Client: My target is a DNA-binding helix-turn-helix protein from Eubacteriales: MQENFKENLKTLRKENNFSQKDLAEKLNTTVKTISHWETGYSEPSISQIIELCEVFAVNPDELLLKS

The starting binder is an antibody Fv: VH: EVQLVESGGGLVQPGGSLRLSCAASGFTFSSSWMNWVRQAPGKGLEWVGEILGKKDSYTTHYAESVKGRFTISRDDSKNSLYLQMNSLKTEDTAVYYCAREPLKTLRPKNPNDYKAPWGQGTTVTVSS VL: DIVMTQTPLSLSVTPGQPASISCKSSQSLATKDDLILLNWVLQKPGQSPQRLIYELSNRDSGVPDRFSGSGSGTDFTLKISRVEAEDVGVYYCMQEFEAPTFGQGTKLEIK

Co-folded model of the target and the binder:
């Protein structure tokens, strides 16, 4: 599950042409936060997962499950 | 007038416990990520651990050298950061600093929220 | 853990001359399109550490423009274009790609 999330996050970010800084701005968070999610060092809260789904216009399965 | 002030250091025997405090002022504490960093006598800096902010559910991370022995906590209503140290070893002897990870949001309301201050440090000596 | 290796461990520099400090990481800290979370920290004699450079190349507020950071992959450099007496201290590189780790430090002294 964590392996899927970090890969899906990076893929969705790249597909939307967002830098890590662009995504951090959209979530009102830090670049360090985004970087740590993409390396698997940290995981987002449930609220942050909901925000990610809204930013990318995807359902949670596209973010959390094997694509 | 950004300030971090550590306290609670002292002399303790191996296997003992000690609790450090860090009092913060002059910046938005509740959204800040906070770190403990230590420096053994005559040595370089070593990261000890971190505690994230309220919107990150106060998640903590620790260096392998202290996992299971040290616990970081915070009380945002008192602008305070804590380090509980248990099962202390002689290699834990160091000056302990608290340090702030600055807000990197595009719209901070307090100009001090860009600053990455360090405290003056508090000395922990673990010796027989 | 990511090991950060600094060279040299000690520098002695005549005022007004340049200085360069190298930092190598045991693994790549980022790809081309991602931000590199590499910082430089200075500890002046008898003082607490202070951050100089964050995110590879950004100077903190109040840091003179004679300080610059650069690098890519595993190789990073801090340069001081003209060393001044106030620059004396120990310089550390530090990665935040994952659990933070510091280099060993480079002691800068004035001849």
């Amino acid at each position: 599950m964590q392996e899927n999330f970090k890969e899906n996050l990076k893929t969705l970010r790249k597909e939307n042409n967002f830098s890590q800084k662009d995504l951090a701005e959209k979530l009102n968070t830090t670049v360090k936060t985004i970087s740590h999610w993409e390396t698997g060092y940290s995981e987002p809260s449930i609220s942050q997962i909901i925000e990610l789904c809204e930013v990318f216009a995807v359902n949670p399965d596209e973010l959390l499950l094997k694509s | 007038e950004v300030q971090l002030v550590e306290s609670g250091g002292g002399l303790v025997q191996p296997g003992g416990s000690l609790r450090l405090s860090c009092a913060a002022s002059g910046f938005t504490f509740s959204s800040s990520w906070m770190n403990w960093v230590r420096q053994a006598p005559g040595k370089g800096l070593e990261w000890v651990g971190e505690i994230l902010g309220k919107k990150d559910s106060y998640t903590t991370h620790y260096a392998e050298s202290v996992k299971g022995r040290f616990t970081i906590s915070r009380d945002d209503s008192k602008n305070s950061l804590y380090l509980q140290m248990n099962s202390l070893k002689t290699e834990d002897t160091a000056v302990y600093y608290c340090a702030r990870e600055p807000l990197k949001t595009l719209r901070p309301k307090n100009p001090n929220d860009y600053k990455a201050p360090w405290g003056q440090g508090t000395t922990v000596t673990v010796s027989s | 853990d990511i090991v950060m290796t600094q060279t040299p461990l000690s520098l002695s520099v005549t005022p007004g001359q340049p200085a360069s400090i190298s930092c190598k990481s045991s693994q790549s800290l980022a790809t081309k399109d991602d931000l590199i979370l590499l910082n430089w920290v200075l500890q002046k004699p008898g003082q607490s550490p202070q951050r100089l450079i964050y995110e590879l190349s950004n100077r903190d507020s109040g840091v003179p423009d004679r300080f610059s950071g650069s690098g890519s992959g595993t190789d990073f450099t801090l340069k001081i274009s003209r060393v001044e007496a106030e620059d004396v201290g120990v310089y550390y590189c530090m990665q935040e790609f994952e659990a933070p780790t510091f280099g060993q430090g480079t002691k800068l002294e004035i001849k």

What is the site like?

Consultant: It spans helices and loops, including basic Arg13, Lys14 and Lys32, polar Gln20, and aromatic His36 and Tyr41. Numbering is sequential along each chain, rather than by an antibody scheme. All structures and binding effects here are predicted, not measured.

Client: The starting design has no reliable pose, so its contacts are unknown. Would it bind better or worse after heavy T105S in CDR-H3 and light F97L in CDR-L3?

Consultant: Neither, predicted binding is similar. Both side chains shrink, but the pose remains unsettled, and the start stays the best design so far.

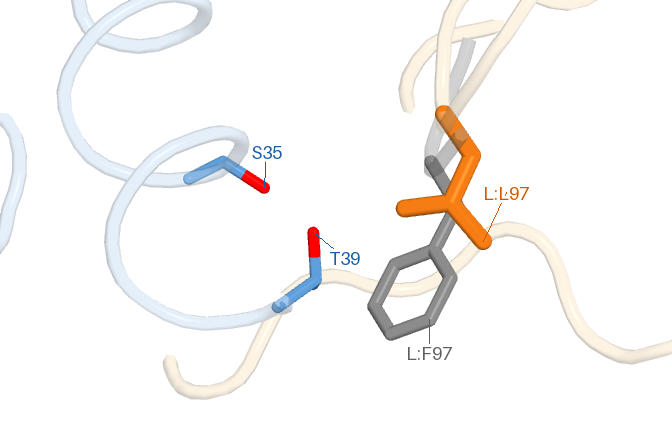
Light F97L near target Ser35 and Thr39, with the old side chain gray, the new one orange and target residues blue. Throughout, dashed lines are the polar contacts of just the one model drawn; the discussion ignores those that don't recur across predictions.

Client: Are heavy D56Y in CDR-H2 and light E98K in CDR-L3 likely to make it stickier?

Consultant: No, it is predicted to be less sticky. Two acidic groups disappear, but without a trustworthy pose, contacts cannot explain the decline.

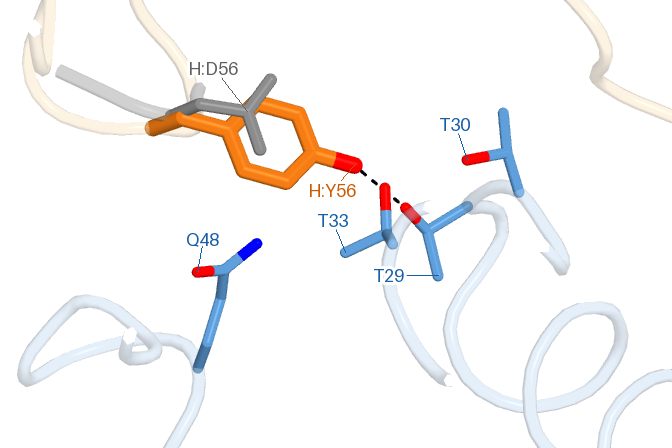
Heavy D56Y near target Thr29, Thr30, Thr33 and Gln48.

Client: With light E96T in CDR-L3, is binding tightened or loosened?

Consultant: Greatly tightened, by the look of the prediction. A credible pose appears, with light Thr96 hydrogen-bonding to target Lys32 and, through its backbone, to target His36. The short, neutral side chain probably fits more easily than glutamate. This mutation carries forward.

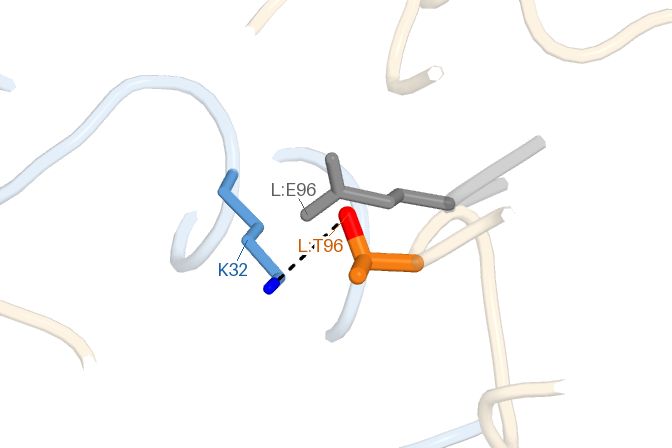
Light E96T beside target Lys32.

Client: In that pose, heavy Asp56 hydrogen-bonds to target Gln48, and light Glu98 rests against target Tyr41. Would binding be better or worse after heavy D56Q and light E98N?

Consultant: Far worse, as modelled. The binder no longer has a dependable placement. Either contact might matter, but the paired mutations leave the cause open.

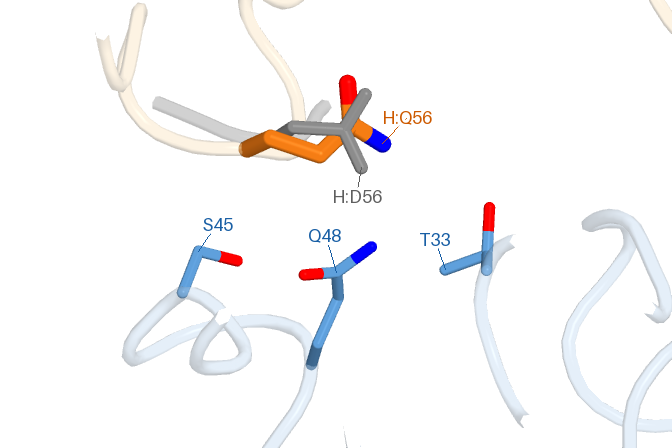
Heavy D56Q, laid onto the earlier design's pose, near target Thr33, Ser45 and Gln48.

Client: Light Lys32 in CDR-L1 lies against target Gln20 and hydrogen-bonds to it through the binder's backbone. Is light K32H likely to make the binder stickier?

Consultant: No, expected binding is about unchanged. Histidine keeps both contacts, which suggests neither needs lysine. Heavy Leu103 gains contact with target Thr29, and light Thr31 bonds to target Gln20, without evident benefit. Lysine stays.

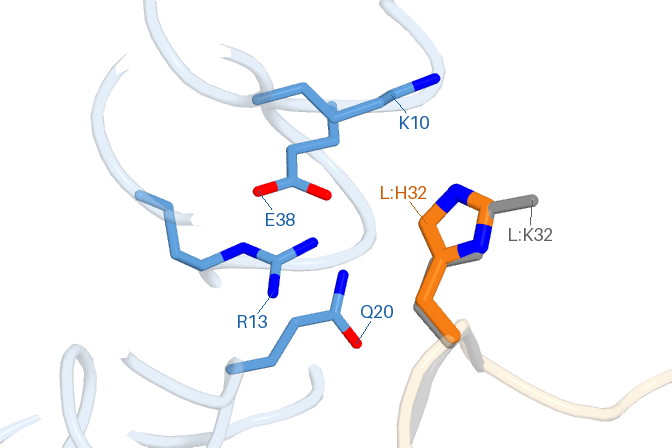
Light K32H among target Lys10, Arg13, Gln20 and Glu38.

Client: Heavy Leu106 in CDR-H3 has no consistent contact with the target. Does heavy L106Y tighten or loosen binding?

Consultant: Seemingly neither, in the model. Tyrosine reaches target Glu25, but that contact may be too peripheral to matter. It isn't retained.

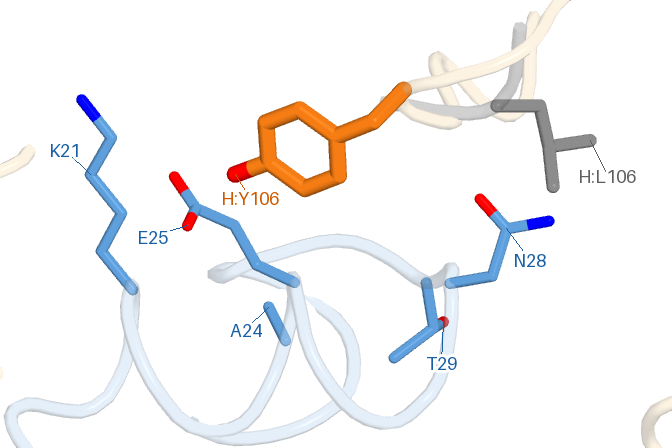
Heavy L106Y near target Lys21, Glu25 and Asn28.

Client: Heavy Glu50 in CDR-H2 hydrogen-bonds to target Tyr41. Would the binder do better or worse after heavy E50Y?

Consultant: Far worse, by prediction, and the pose becomes uncertain. A carboxylate is a good acceptor for a tyrosine hydroxyl, and a bulky ring plausibly disrupts that pairing and crowds its neighbours.

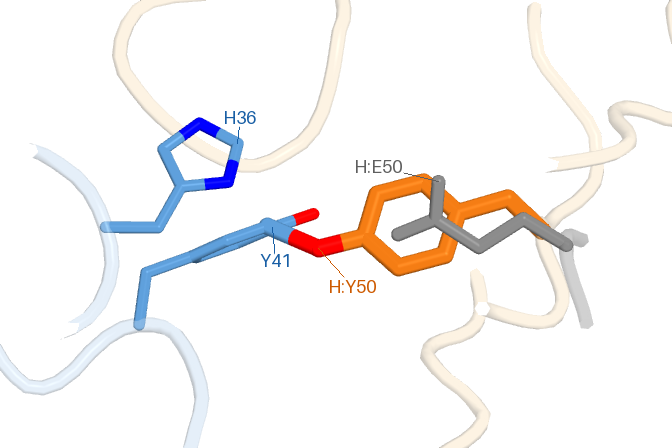
Heavy E50Y beside target His36 and Tyr41.

Client: Heavy Ser57 in CDR-H2 only grazes target Ser45, while light Glu98 leans on target Tyr41. Are heavy S57G and light E98G likely to make it stickier?

Consultant: Yes, likely stickier, as computed. Heavy Gly57 still grazes target Ser45, and light Gly98 just brushes target His36 and Tyr41, while light Asp33 loses contact with target Ser19. Those contacts don't explain the gain. Glycine may ease loop strain, though neither mutation can be credited alone. Both carry forward.

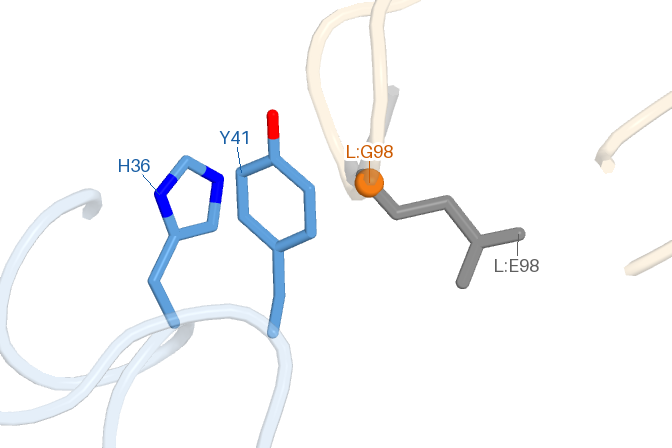
Light E98G near target His36 and Tyr41.

Client: Light Thr96 bonds to target Lys32 and His36, and light Gly98 makes only those faint contacts. With light T96E and G98K, is binding tightened or loosened?

Consultant: Greatly loosened, in the prediction. Light Glu96 forms a salt bridge with target Lys32 and keeps the backbone bond, and light Asp33 and Asp34 pair with target Lys14 and Arg13. However, light Thr31 leaves target Val31 and Ser35, and light Lys32 loses its bond to target Gln20. Light Lys98 merely skims target Thr39 and Tyr41. New salt bridges apparently cannot compensate for a disturbed fit.

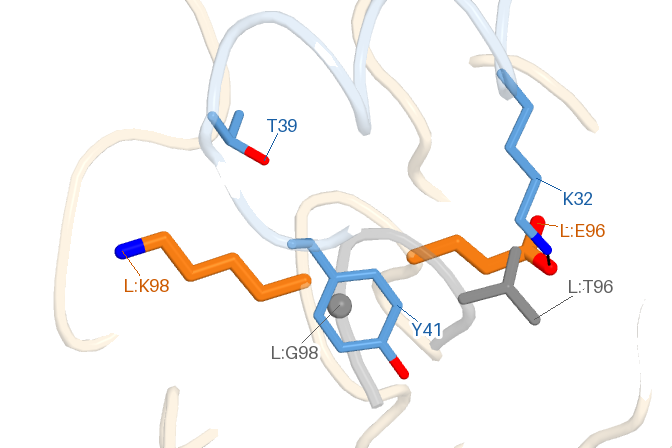
Light T96E and G98K with target Lys32, Thr39 and Tyr41.

Client: In the best design so far, light Lys32 still has its packing and backbone bond with target Gln20. Would binding be better or worse after light K32D?

Consultant: Better, the model suggests. Aspartate keeps both and adds salt bridges to target Arg13 and Lys14, which probably outweigh repulsion from nearby target Glu38. Since histidine makes little difference here, adding negative charge seems to matter more than removing lysine. Heavy Trp33 also meets target His36, while light Thr31 bonds to target Gln20 and light Asp33 regains target Ser19. This mutation is kept.

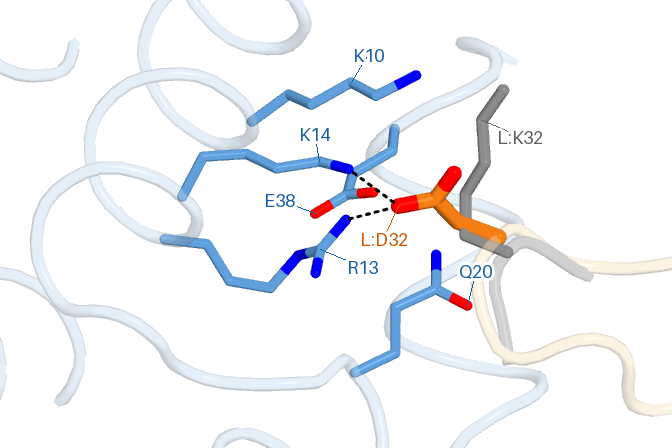
Light K32D among target Arg13, Lys14, Gln20 and Glu38.

Client: Neighbouring light Asp33 sits against target Ser19 and Gln20. Its backbone bonds to Gln20, and its side chain to the target backbone at Gln20 and Lys21. Is light D33P likely to make the binder stickier?

Consultant: No, it is predicted to be far less sticky. Proline retains only the Ser19 contact, and new contacts from heavy Glu101 and light Asp32 don't rescue it. Aspartate probably caps the start of a target helix by accepting hydrogen bonds from exposed backbone amides, which proline's side chain cannot do.

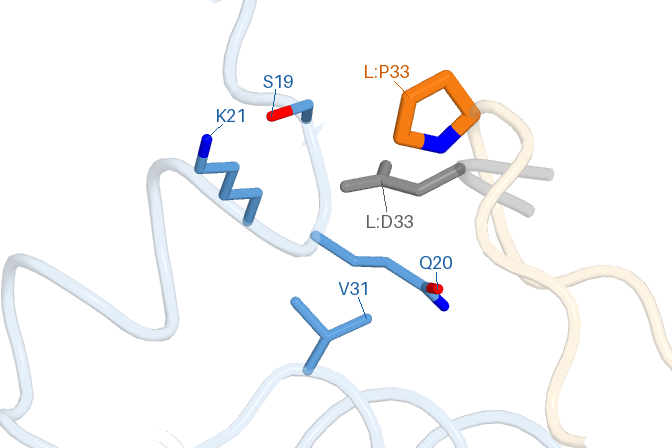
Light D33P near target Ser19, Gln20 and Lys21.

Client: Heavy Glu101 in CDR-H3 forms a salt bridge with target Lys32. With heavy E101Y, is binding tightened or loosened?

Consultant: Sharply loosened, as modelled. Tyrosine hardly reaches that lysine, and hydrogen bonds vanish between light Thr96 and target Lys32, and between heavy His61 and target Tyr41. The acid may both balance the lysine's charge and position it for other partners.

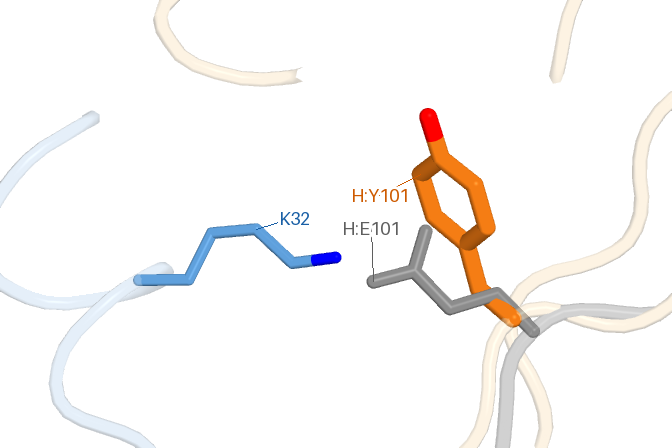
Heavy E101Y beside target Lys32.

Client: Would binding be better or worse after light D33H, replacing the aspartate that contacts target Ser19, Gln20 and Lys21?

Consultant: Far worse, according to the prediction. Histidine only rests against target Lys21, and light Asp32 loses its salt bridge to target Lys14. Although histidine can hydrogen-bond, its ring presumably lacks the shape and charge to replace aspartate here.

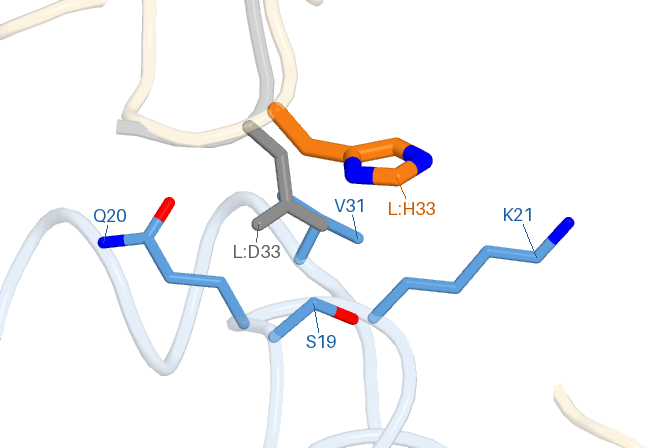
Light D33H near target Ser19, Gln20 and Lys21.

Client: Light Phe97 lies against target Thr39 and bonds through its backbone to target His36. Is light F97E, together with light D33R at that same aspartate, likely to make it stickier?

Consultant: No, computed binding is much weaker. Light Arg33 finds no lasting partner, and light Glu97 only brushes target Ser35, His36 and Thr39. Heavy Lys55 gains a salt bridge to target Glu51, but heavy Trp33 loses target His36 and heavy His61 loses a bond to target Tyr41. Both mutations may contribute.

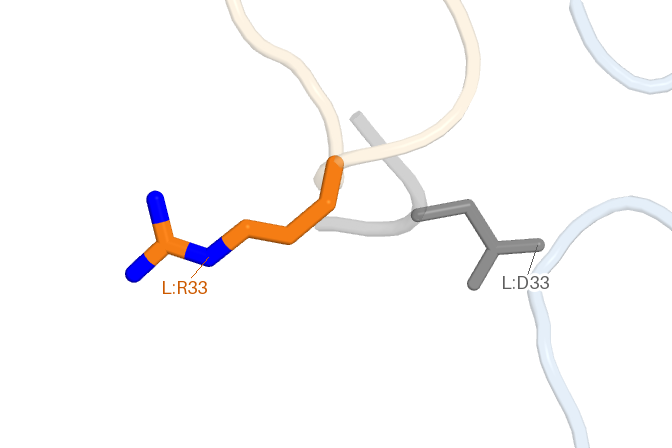
Light D33R, with the old binder laid onto the new pose and no target residue close enough to draw.

Client: What about light F97L alone, changing the ring that rests on target Thr39? Is binding tightened or loosened?

Consultant: Loosened, by the look of the model. Leucine keeps the backbone bond to target His36 but loses the Thr39 packing, and the same heavy-chain contacts shift as in the previous trial. The ring probably helps seat both chains. The first trial may mask this because its designs lack a settled pose.

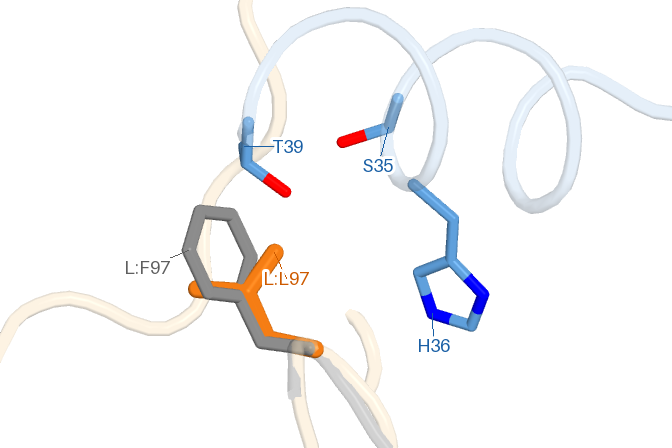
Light F97L near target Ser35, His36 and Thr39.

Client: Which design ranks highest overall?

Consultant: The one combining heavy S57G with light K32D, E96T and E98G. It has a confidently modelled interface and is predicted to bind far better than the start: VH: EVQLVESGGGLVQPGGSLRLSCAASGFTFSSSWMNWVRQAPGKGLEWVGEILGKKDGYTTHYAESVKGRFTISRDDSKNSLYLQMNSLKTEDTAVYYCAREPLKTLRPKNPNDYKAPWGQGTTVTVSS VL: DIVMTQTPLSLSVTPGQPASISCKSSQSLATDDDLILLNWVLQKPGQSPQRLIYELSNRDSGVPDRFSGSGSGTDFTLKISRVEAEDVGVYYCMQTFGAPTFGQGTKLEIK

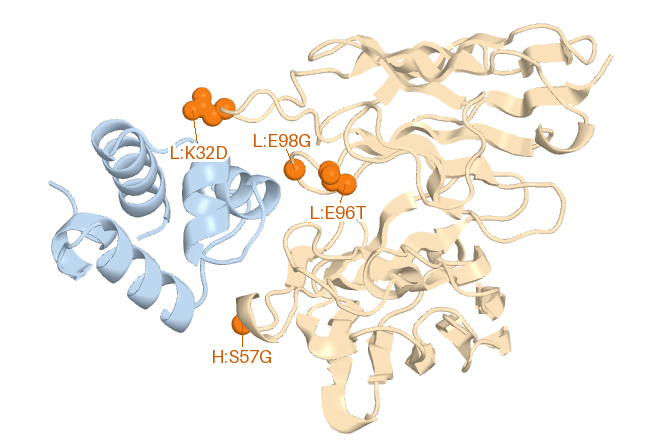
The final complex, with the target pale blue, the binder pale orange and side chains differing from the start as orange spheres.

Client: So what does this target want from a binder?

Consultant: The predictions favor precisely placed acids: light Asp32 for target Arg13 and Lys14, light Asp33 for the target backbone at Gln20 and Lys21, heavy Glu101 for target Lys32, and heavy Glu50 for target Tyr41. In CDR-L3, they favor small, polar Thr96 beside target Lys32 and aromatic Phe97 against target Thr39. Heavy Asp56, heavy Gly57 and light Gly98 have support only from paired mutations.

They argue against replacing those anchoring acids with rings or bases, trimming light Phe97, or putting glutamate at light position 96. An extra salt bridge seems to help only when the surrounding fit survives.